# Substitutions in a minibinder against a Leptospira DUF4325 domain-containing protein

The target is a DUF4325 domain-containing protein from Leptospira.

Target sequence: MTFKIFDHIGKSGLDSDKAVRFINEVVVPNSITSEEKIVLDFFGIHNVNSSFVNALFLNLFVKFGSEIVSNRLKVINCRSNIADIVEAGIDYSFERSKELIAT

Starting binder: FIRRLLRRAQRAVRRVAEAIRRTGTTATTATTRVERARQRLARAIERGDEDDIVDKAFDLMEEAELAVIALLGDDDDEPYDEFDFIDIINQ

A model of the two together, with the target as the first chain:
């Protein structure tokens, strides 16, 4: 299922609370019982900060678990100027989610 | 993970350098902020403080993002990327 981030967040991903709400209120209810890809569509997102990105992806890993995210997460339409932060946020959230499970 | 993070930060800085070259733009507030963030990351690396390295690397990528927007404009023609989780961890 494809989730258009712009429809919920607008052009600037700067607020970590909005990221958490997007995952918990939009993505989880529509994806938790599905086996489909979780497609996050970044079309229209012009800039992000680390707080938003890390909150978005850490919460995704926590709600679904690393196996589901590893197999089902896809990012589309991510502008190349924000791609490095988005990729780093996914990688970092994976590492942090492992620490939460290990303890 | 730290090595992958630093490679991503380096790529972000290269995007700023390319934007400067294409526009012929001299130093701006945004590019000054990128250089300060690079120096802070370099100091964190020298000290070997892994938590600080992570923090400063994300700061650098944020400043680089803003610098590219300032140099090339917010209605840019930059290509879109697509990626899966496996693409990220195999870098």

All structures and binding outcomes here are computational predictions, and none has been measured.

## 1. F85I and Q91H

In the starting binder, F85 in helix 4 rests against target F61, S70 and F94, while Q91 hydrogen-bonds to target E87. The modelled interaction gets weaker, and the start remains the current lead. I85 shifts to target L73 and I90, and H91 finds no steady partner. Losing either the aromatic packing or the hydrogen bond could be responsible.

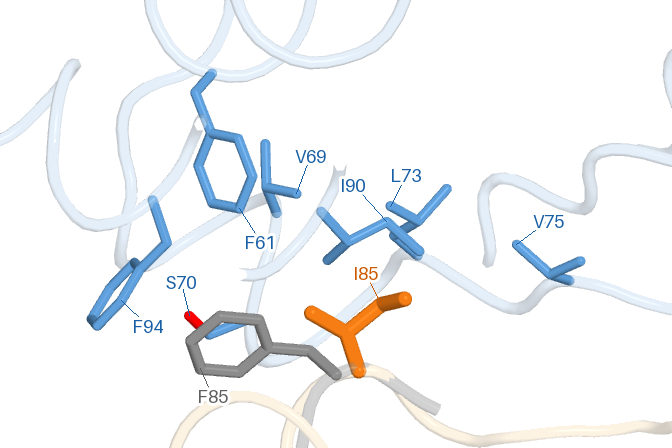
F85I near target F61, S70, L73, I90 and F94, with the old side chain gray, the new one orange and target residues blue. Throughout, dashed lines are the polar contacts of just the one model drawn; the discussion ignores those that don't recur across predictions.

## 2. M61S

Binder M61, in helix 3, lies against target D84, I85 and A88. Serine weakens the modelled interaction. It retains only target I85, probably being too short and polar to cover this patch.

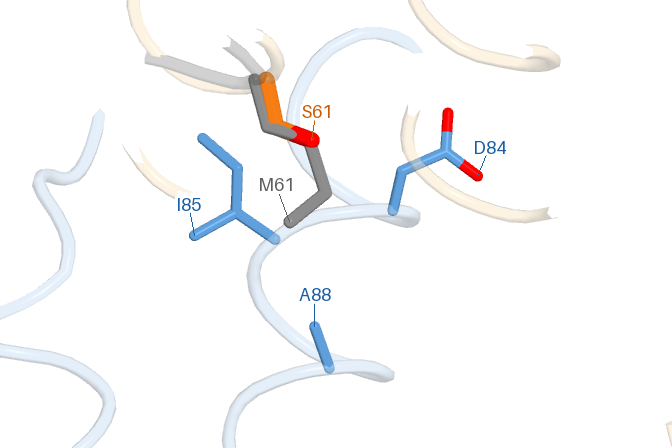
M61S beside target D84, I85 and A88.

## 3. F58L and D84K

Binder F58, in helix 3, spans target S50, N54, A88, G89 and Y92; binder loop residue D84 only grazes target L73 and K74. This mutant has a weaker modelled interaction. L58 reaches only target S50, and K84 remains peripheral. Lost ring packing is the likelier cause, although the charge reversal may contribute.

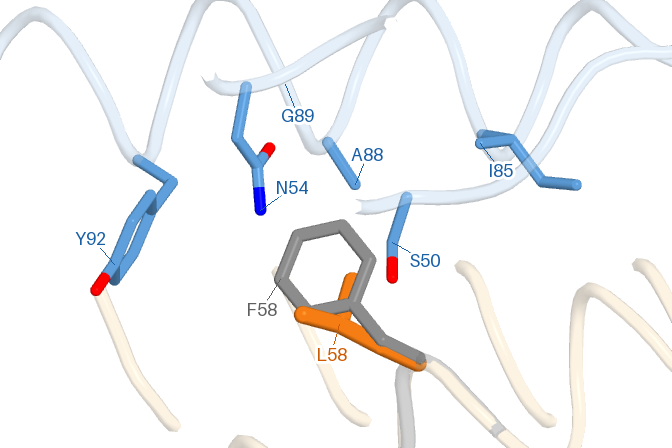
F58L with target S50, N54, A88, G89 and Y92.

## 4. R8N

From helix 1, binder R8 contacts target A88 and forms a salt bridge with target E87. With asparagine, the modelled interaction weakens. N8 hydrogen-bonds to the backbone of target D84, apparently a poor exchange for a long, positive side chain on this acidic face.

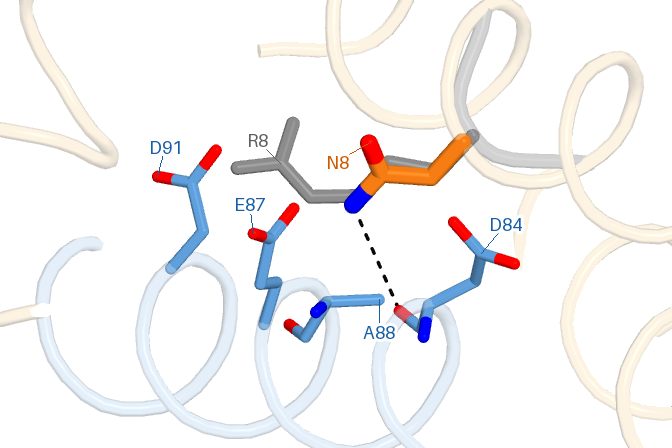
R8N near target D84, E87, A88 and D91.

## 5. F1M and D81V

The binder's terminal F1 touches target D91, Y92 and E95, and its loop residue D81 makes backbone hydrogen bonds with target N77 and C78. The modelled interaction gets stronger, and this mutant becomes the current lead. M1 keeps target Y92 and E95, while V81 preserves the backbone bonds and adds packing against target C78. Binder F85 also gains target I90. Valine may suit this strand-like pairing, but its effect is not isolated.

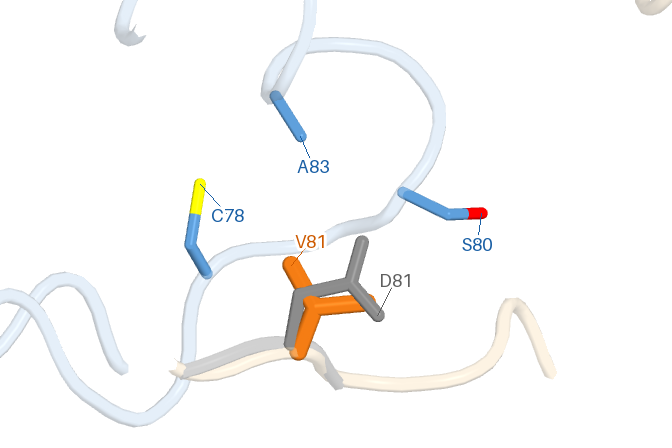
D81V beside target C78, S80 and A83.

## 6. M61N and Y80F

Binder M61 covers target D84, I85 and A88, and loop residue Y80 leans on target F43, N77 and R79. Together, the substitutions weaken the modelled interaction. F80 keeps its partners and adds target C78, but N61 loses target A88. As with serine, a shorter polar residue at binder position 61 seems unfavorable.

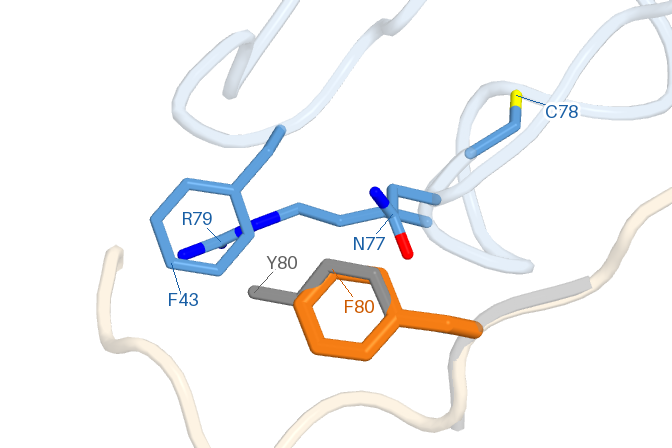
Y80F with target F43, N77, C78 and R79.

## 7. R15Y and Y80H

Binder R15, in helix 1, forms a salt bridge with target D84 and hydrogen-bonds to the target S80 backbone; binder Y80 contacts target F43, N77 and R79. The modelled interaction is essentially unchanged, and the current lead stays. Y15 trades its polar bonds for packing against target S80 and N81, while H80 exchanges target F43 for C78. Gains and losses may cancel.

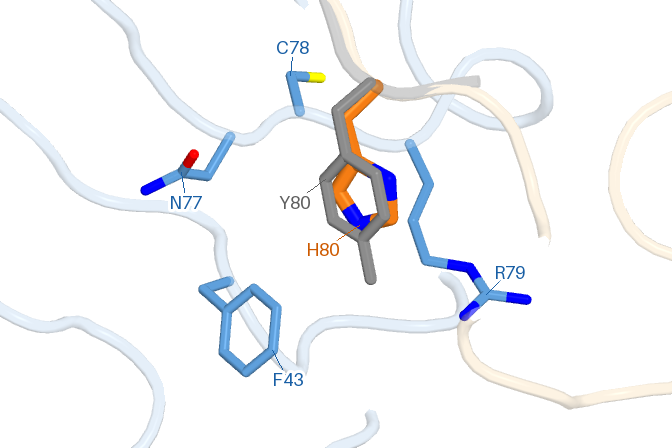
Y80H with target F43, N77, C78 and R79.

## 8. L5A and I69M

Binder L5, in helix 1, brushes target A88, and I69, in helix 3, makes only glancing contact with target H46, N47 and N81. A weaker modelled interaction follows. A5 has no consistent partner, while M69 settles against target N47. These small contact changes do not explain the result.

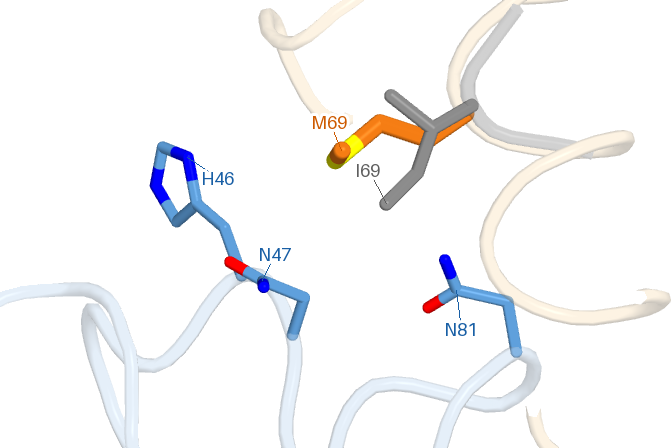
I69M near target H46, N47 and N81.

## 9. R11K and E62Q

Binder R11, in helix 1, forms salt bridges with target D84 and E87. Binder E62, in helix 3, touches target N49 and hydrogen-bonds to the side chain and backbone of target S50. The modelled interaction gets weaker. K11 loses target E87, and Q62 loses the bonds to target S50. Both conservative substitutions thus remove polar contacts, and either could matter.

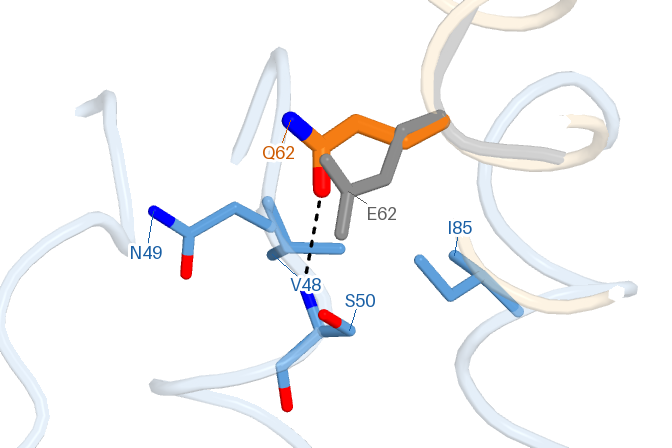
E62Q beside target V48, N49, S50 and I85.

## 10. F58I and F85T

Binder F58 occupies the surface between target S50 and Y92, while binder F85 meets target F61, S70, I90 and F94. Replacing both makes the modelled interaction much weaker. I58 scarcely reaches target S50. T85 gains hydrogen bonds to the target L73 backbone but loses target F61 and F94. The new bonds apparently cannot compensate for removing both rings.

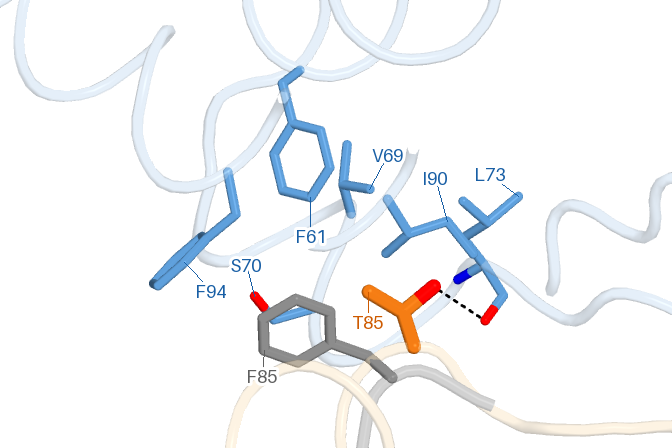
F85T among target F61, V69, S70, L73, I90 and F94.

## 11. F58T

Binder F58, which contacts target S50, N54, A88, G89 and Y92, is replaced alone. The modelled interaction weakens. T58 merely skims target S50, and binder V54 and M61 lose target Y92 and I85, respectively. The ring therefore appears to support neighboring contacts as well as its own.

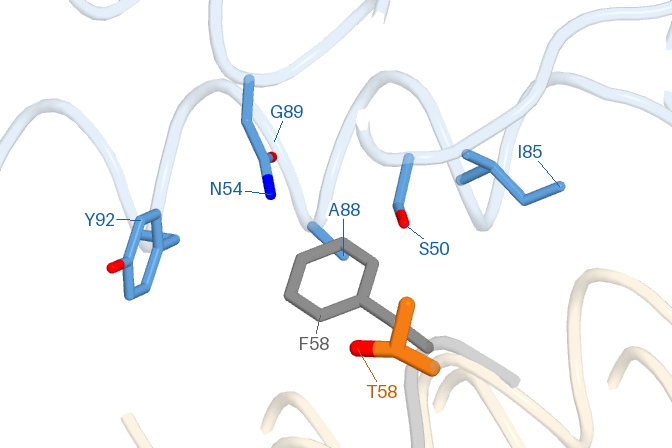
F58T with target S50, N54, A88, G89 and Y92.

## 12. E62M and E78N

Binder E62 hydrogen-bonds to target S50, while loop residue E78 now only brushes target S80 and N81. The modelled interaction is weaker for this pair. M62 keeps target N49 but loses the hydrogen bonds, and N78 stays marginal. Together with E62Q, this suggests a role for the carboxylate, although neither substitution is tested alone.

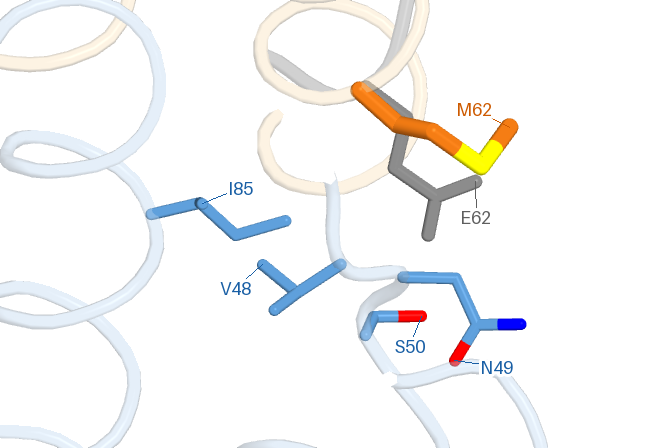
E62M beside target V48, N49, S50 and I85.

## 13. A12Y

Binder A12, in helix 1, sits against target D84, with a backbone hydrogen bond to it. Tyrosine leaves the modelled interaction about the same and is not retained. Y12 adds contacts with target N81 and I85, but binder R8 and R11 lose their salt bridges to target D91 and E87, respectively, which may offset the gain.

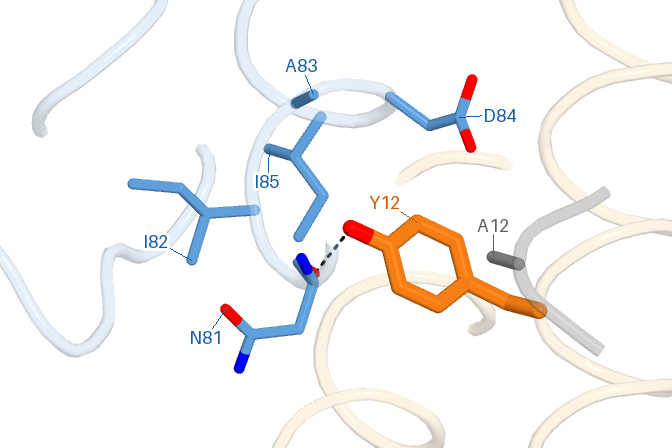
A12Y near target N81, D84 and I85.

## 14. R8Y and F58L

In the current lead, R8 forms salt bridges with target E87 and D91, and F58 extends from target S50 to Y92. The modelled interaction becomes far weaker. Y8 preserves packing and hydrogen-bonds to target D91 but carries no charge, while L58 again keeps only target S50. The electrostatic and packing losses probably compound.

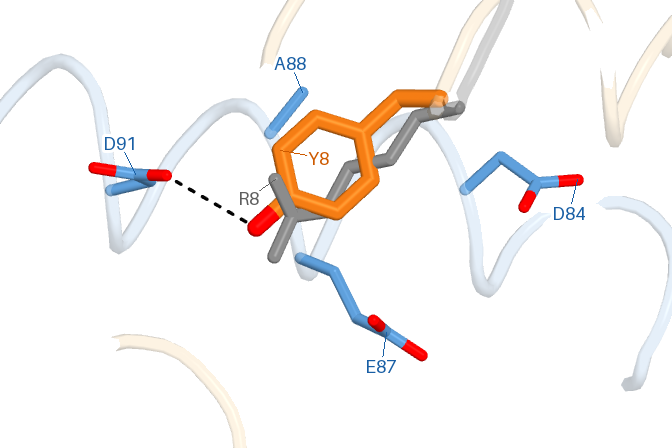
R8Y near target D84, E87, A88 and D91.

## 15. R15Y and F85Q

Binder R15 engages target S80 and D84, and binder F85 nestles among target F61, S70, I90 and F94. Here the modelled interaction gets weaker. Y15 again lies against target S80 and N81, whereas Q85 retains only target S70. Because R15Y is tolerated alongside Y80H, the lost hydrophobic contacts at binder position 85 are the likelier explanation.

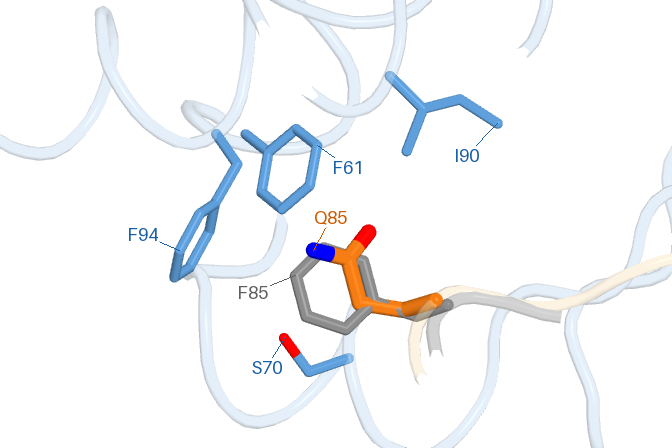
F85Q with target F61, S70, I90 and F94.

## 16. E78L and I88V

Binder E78 lightly touches target S80 and N81, and I88, in helix 4, contacts target E87, I90 and D91. The modelled interaction gets stronger, so both substitutions enter the current lead. L78 rests on target N81, V88 keeps the same partners, and binder E65 and F58 gain target N81 and I85, respectively. Closer packing around target N81 may help, though neither substitution can be credited alone.

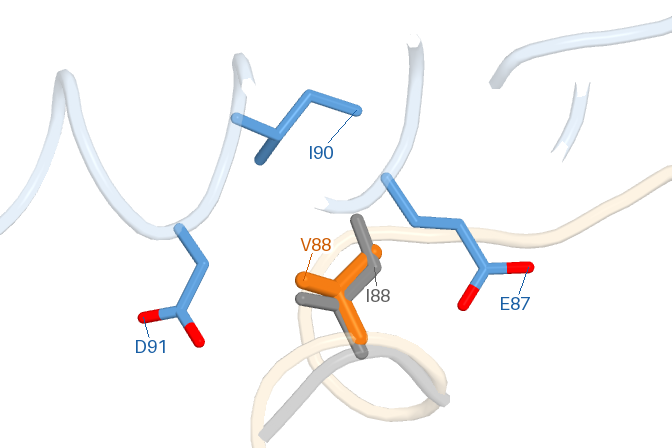
I88V beside target E87, I90 and D91.

## 17. F83W

Binder loop residue F83 pairs its backbone with target V75 and sets its ring among target V75, C78, V86, E87 and I90. Tryptophan makes the modelled interaction much weaker. W83 keeps the backbone bond but exchanges target I90 for A83, and binder E82 loses its salt bridge to target K74. The larger ring probably fits this pocket poorly and disturbs its neighbors.

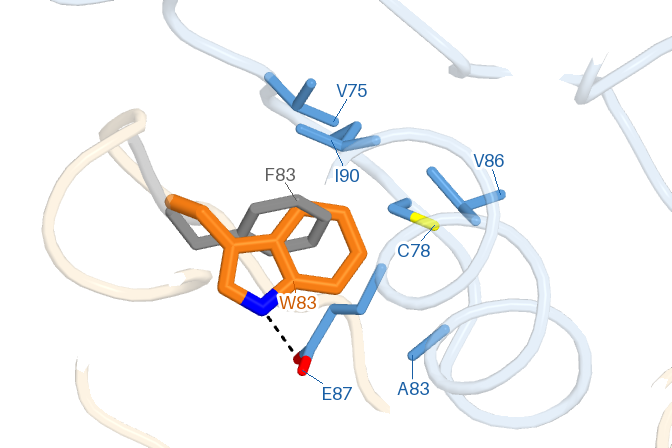
F83W among target V75, C78, A83, V86, E87 and I90.

## 18. E65Q

Binder E65, in helix 3, contacts target N47, V48, N81 and I82, hydrogen-bonding to the V48 backbone and, through its own backbone, to N81. Glutamine strengthens the modelled interaction and joins the current lead. Q65 keeps both bonds, and binder Q91 regains its bond to target E87. The contacts change little, but a neutral amide may be easier to bury among these uncharged residues.

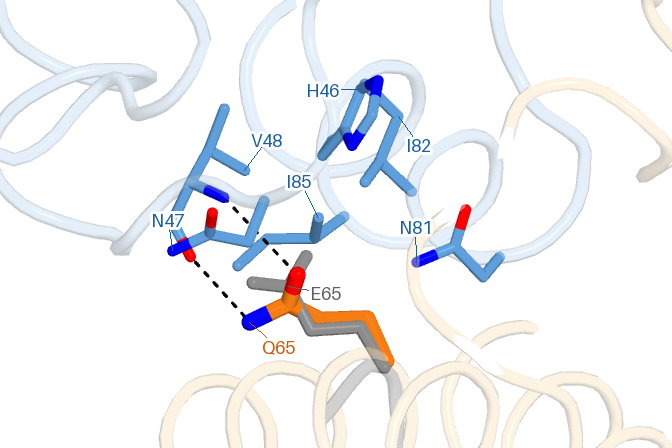
E65Q with target N47, V48, N81 and I82.

## 19. E82V

Binder loop residue E82 lies against target K74 and I76, forming a salt bridge with the lysine. The modelled interaction gets weaker with valine. V82 retains only target I76, suggesting that the charge pair is useful.

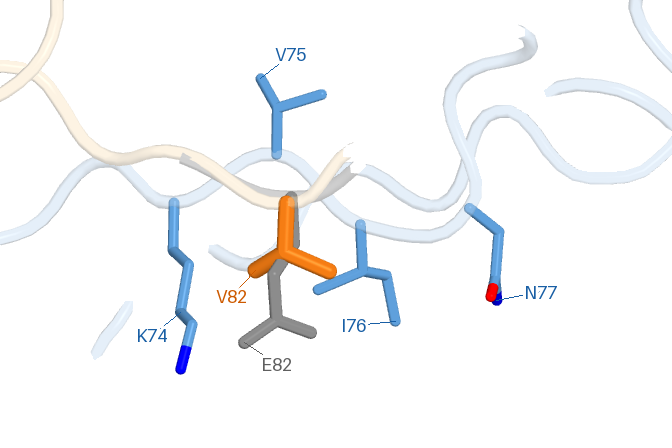
E82V beside target K74 and I76.

## Final design and what the target favors

The best design is mutant 18, which carries F1M, E65Q, E78L, D81V and I88V. Its modelled interaction is far stronger than that of the start, and its interface is predicted with confidence.

Final binder: MIRRLLRRAQRAVRRVAEAIRRTGTTATTATTRVERARQRLARAIERGDEDDIVDKAFDLMEEAQLAVIALLGDDDDLPYVEFDFIDVINQ

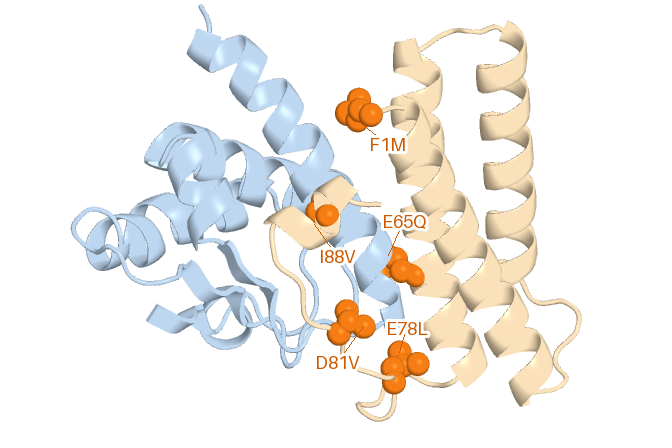
The final complex, with the target pale blue, the binder pale orange and side chains that differ from the start as orange spheres.

The predictions favor phenylalanine at binder position 58 against target A88, G89 and Y92, at 83 in the pocket lined by target V75, V86 and I90, and probably at 85 against target F61 and F94. A long nonpolar side chain at binder position 61 covers target I85 and A88.

Around this core, they favor arginine at binder position 8, and probably 11, facing acidic target D84, E87 and D91. Glutamate suits binder position 82 opposite target K74, and probably 62 at target S50, whereas neutral glutamine suits 65. The binder loop pairs its backbone with target V75, C78 and S80, and accommodates nonpolar L78 and V81.

The models argue against smaller side chains at binder positions 58 and 85, tryptophan at 83, short polar residues at 61, and removing the charge at 8 or 82.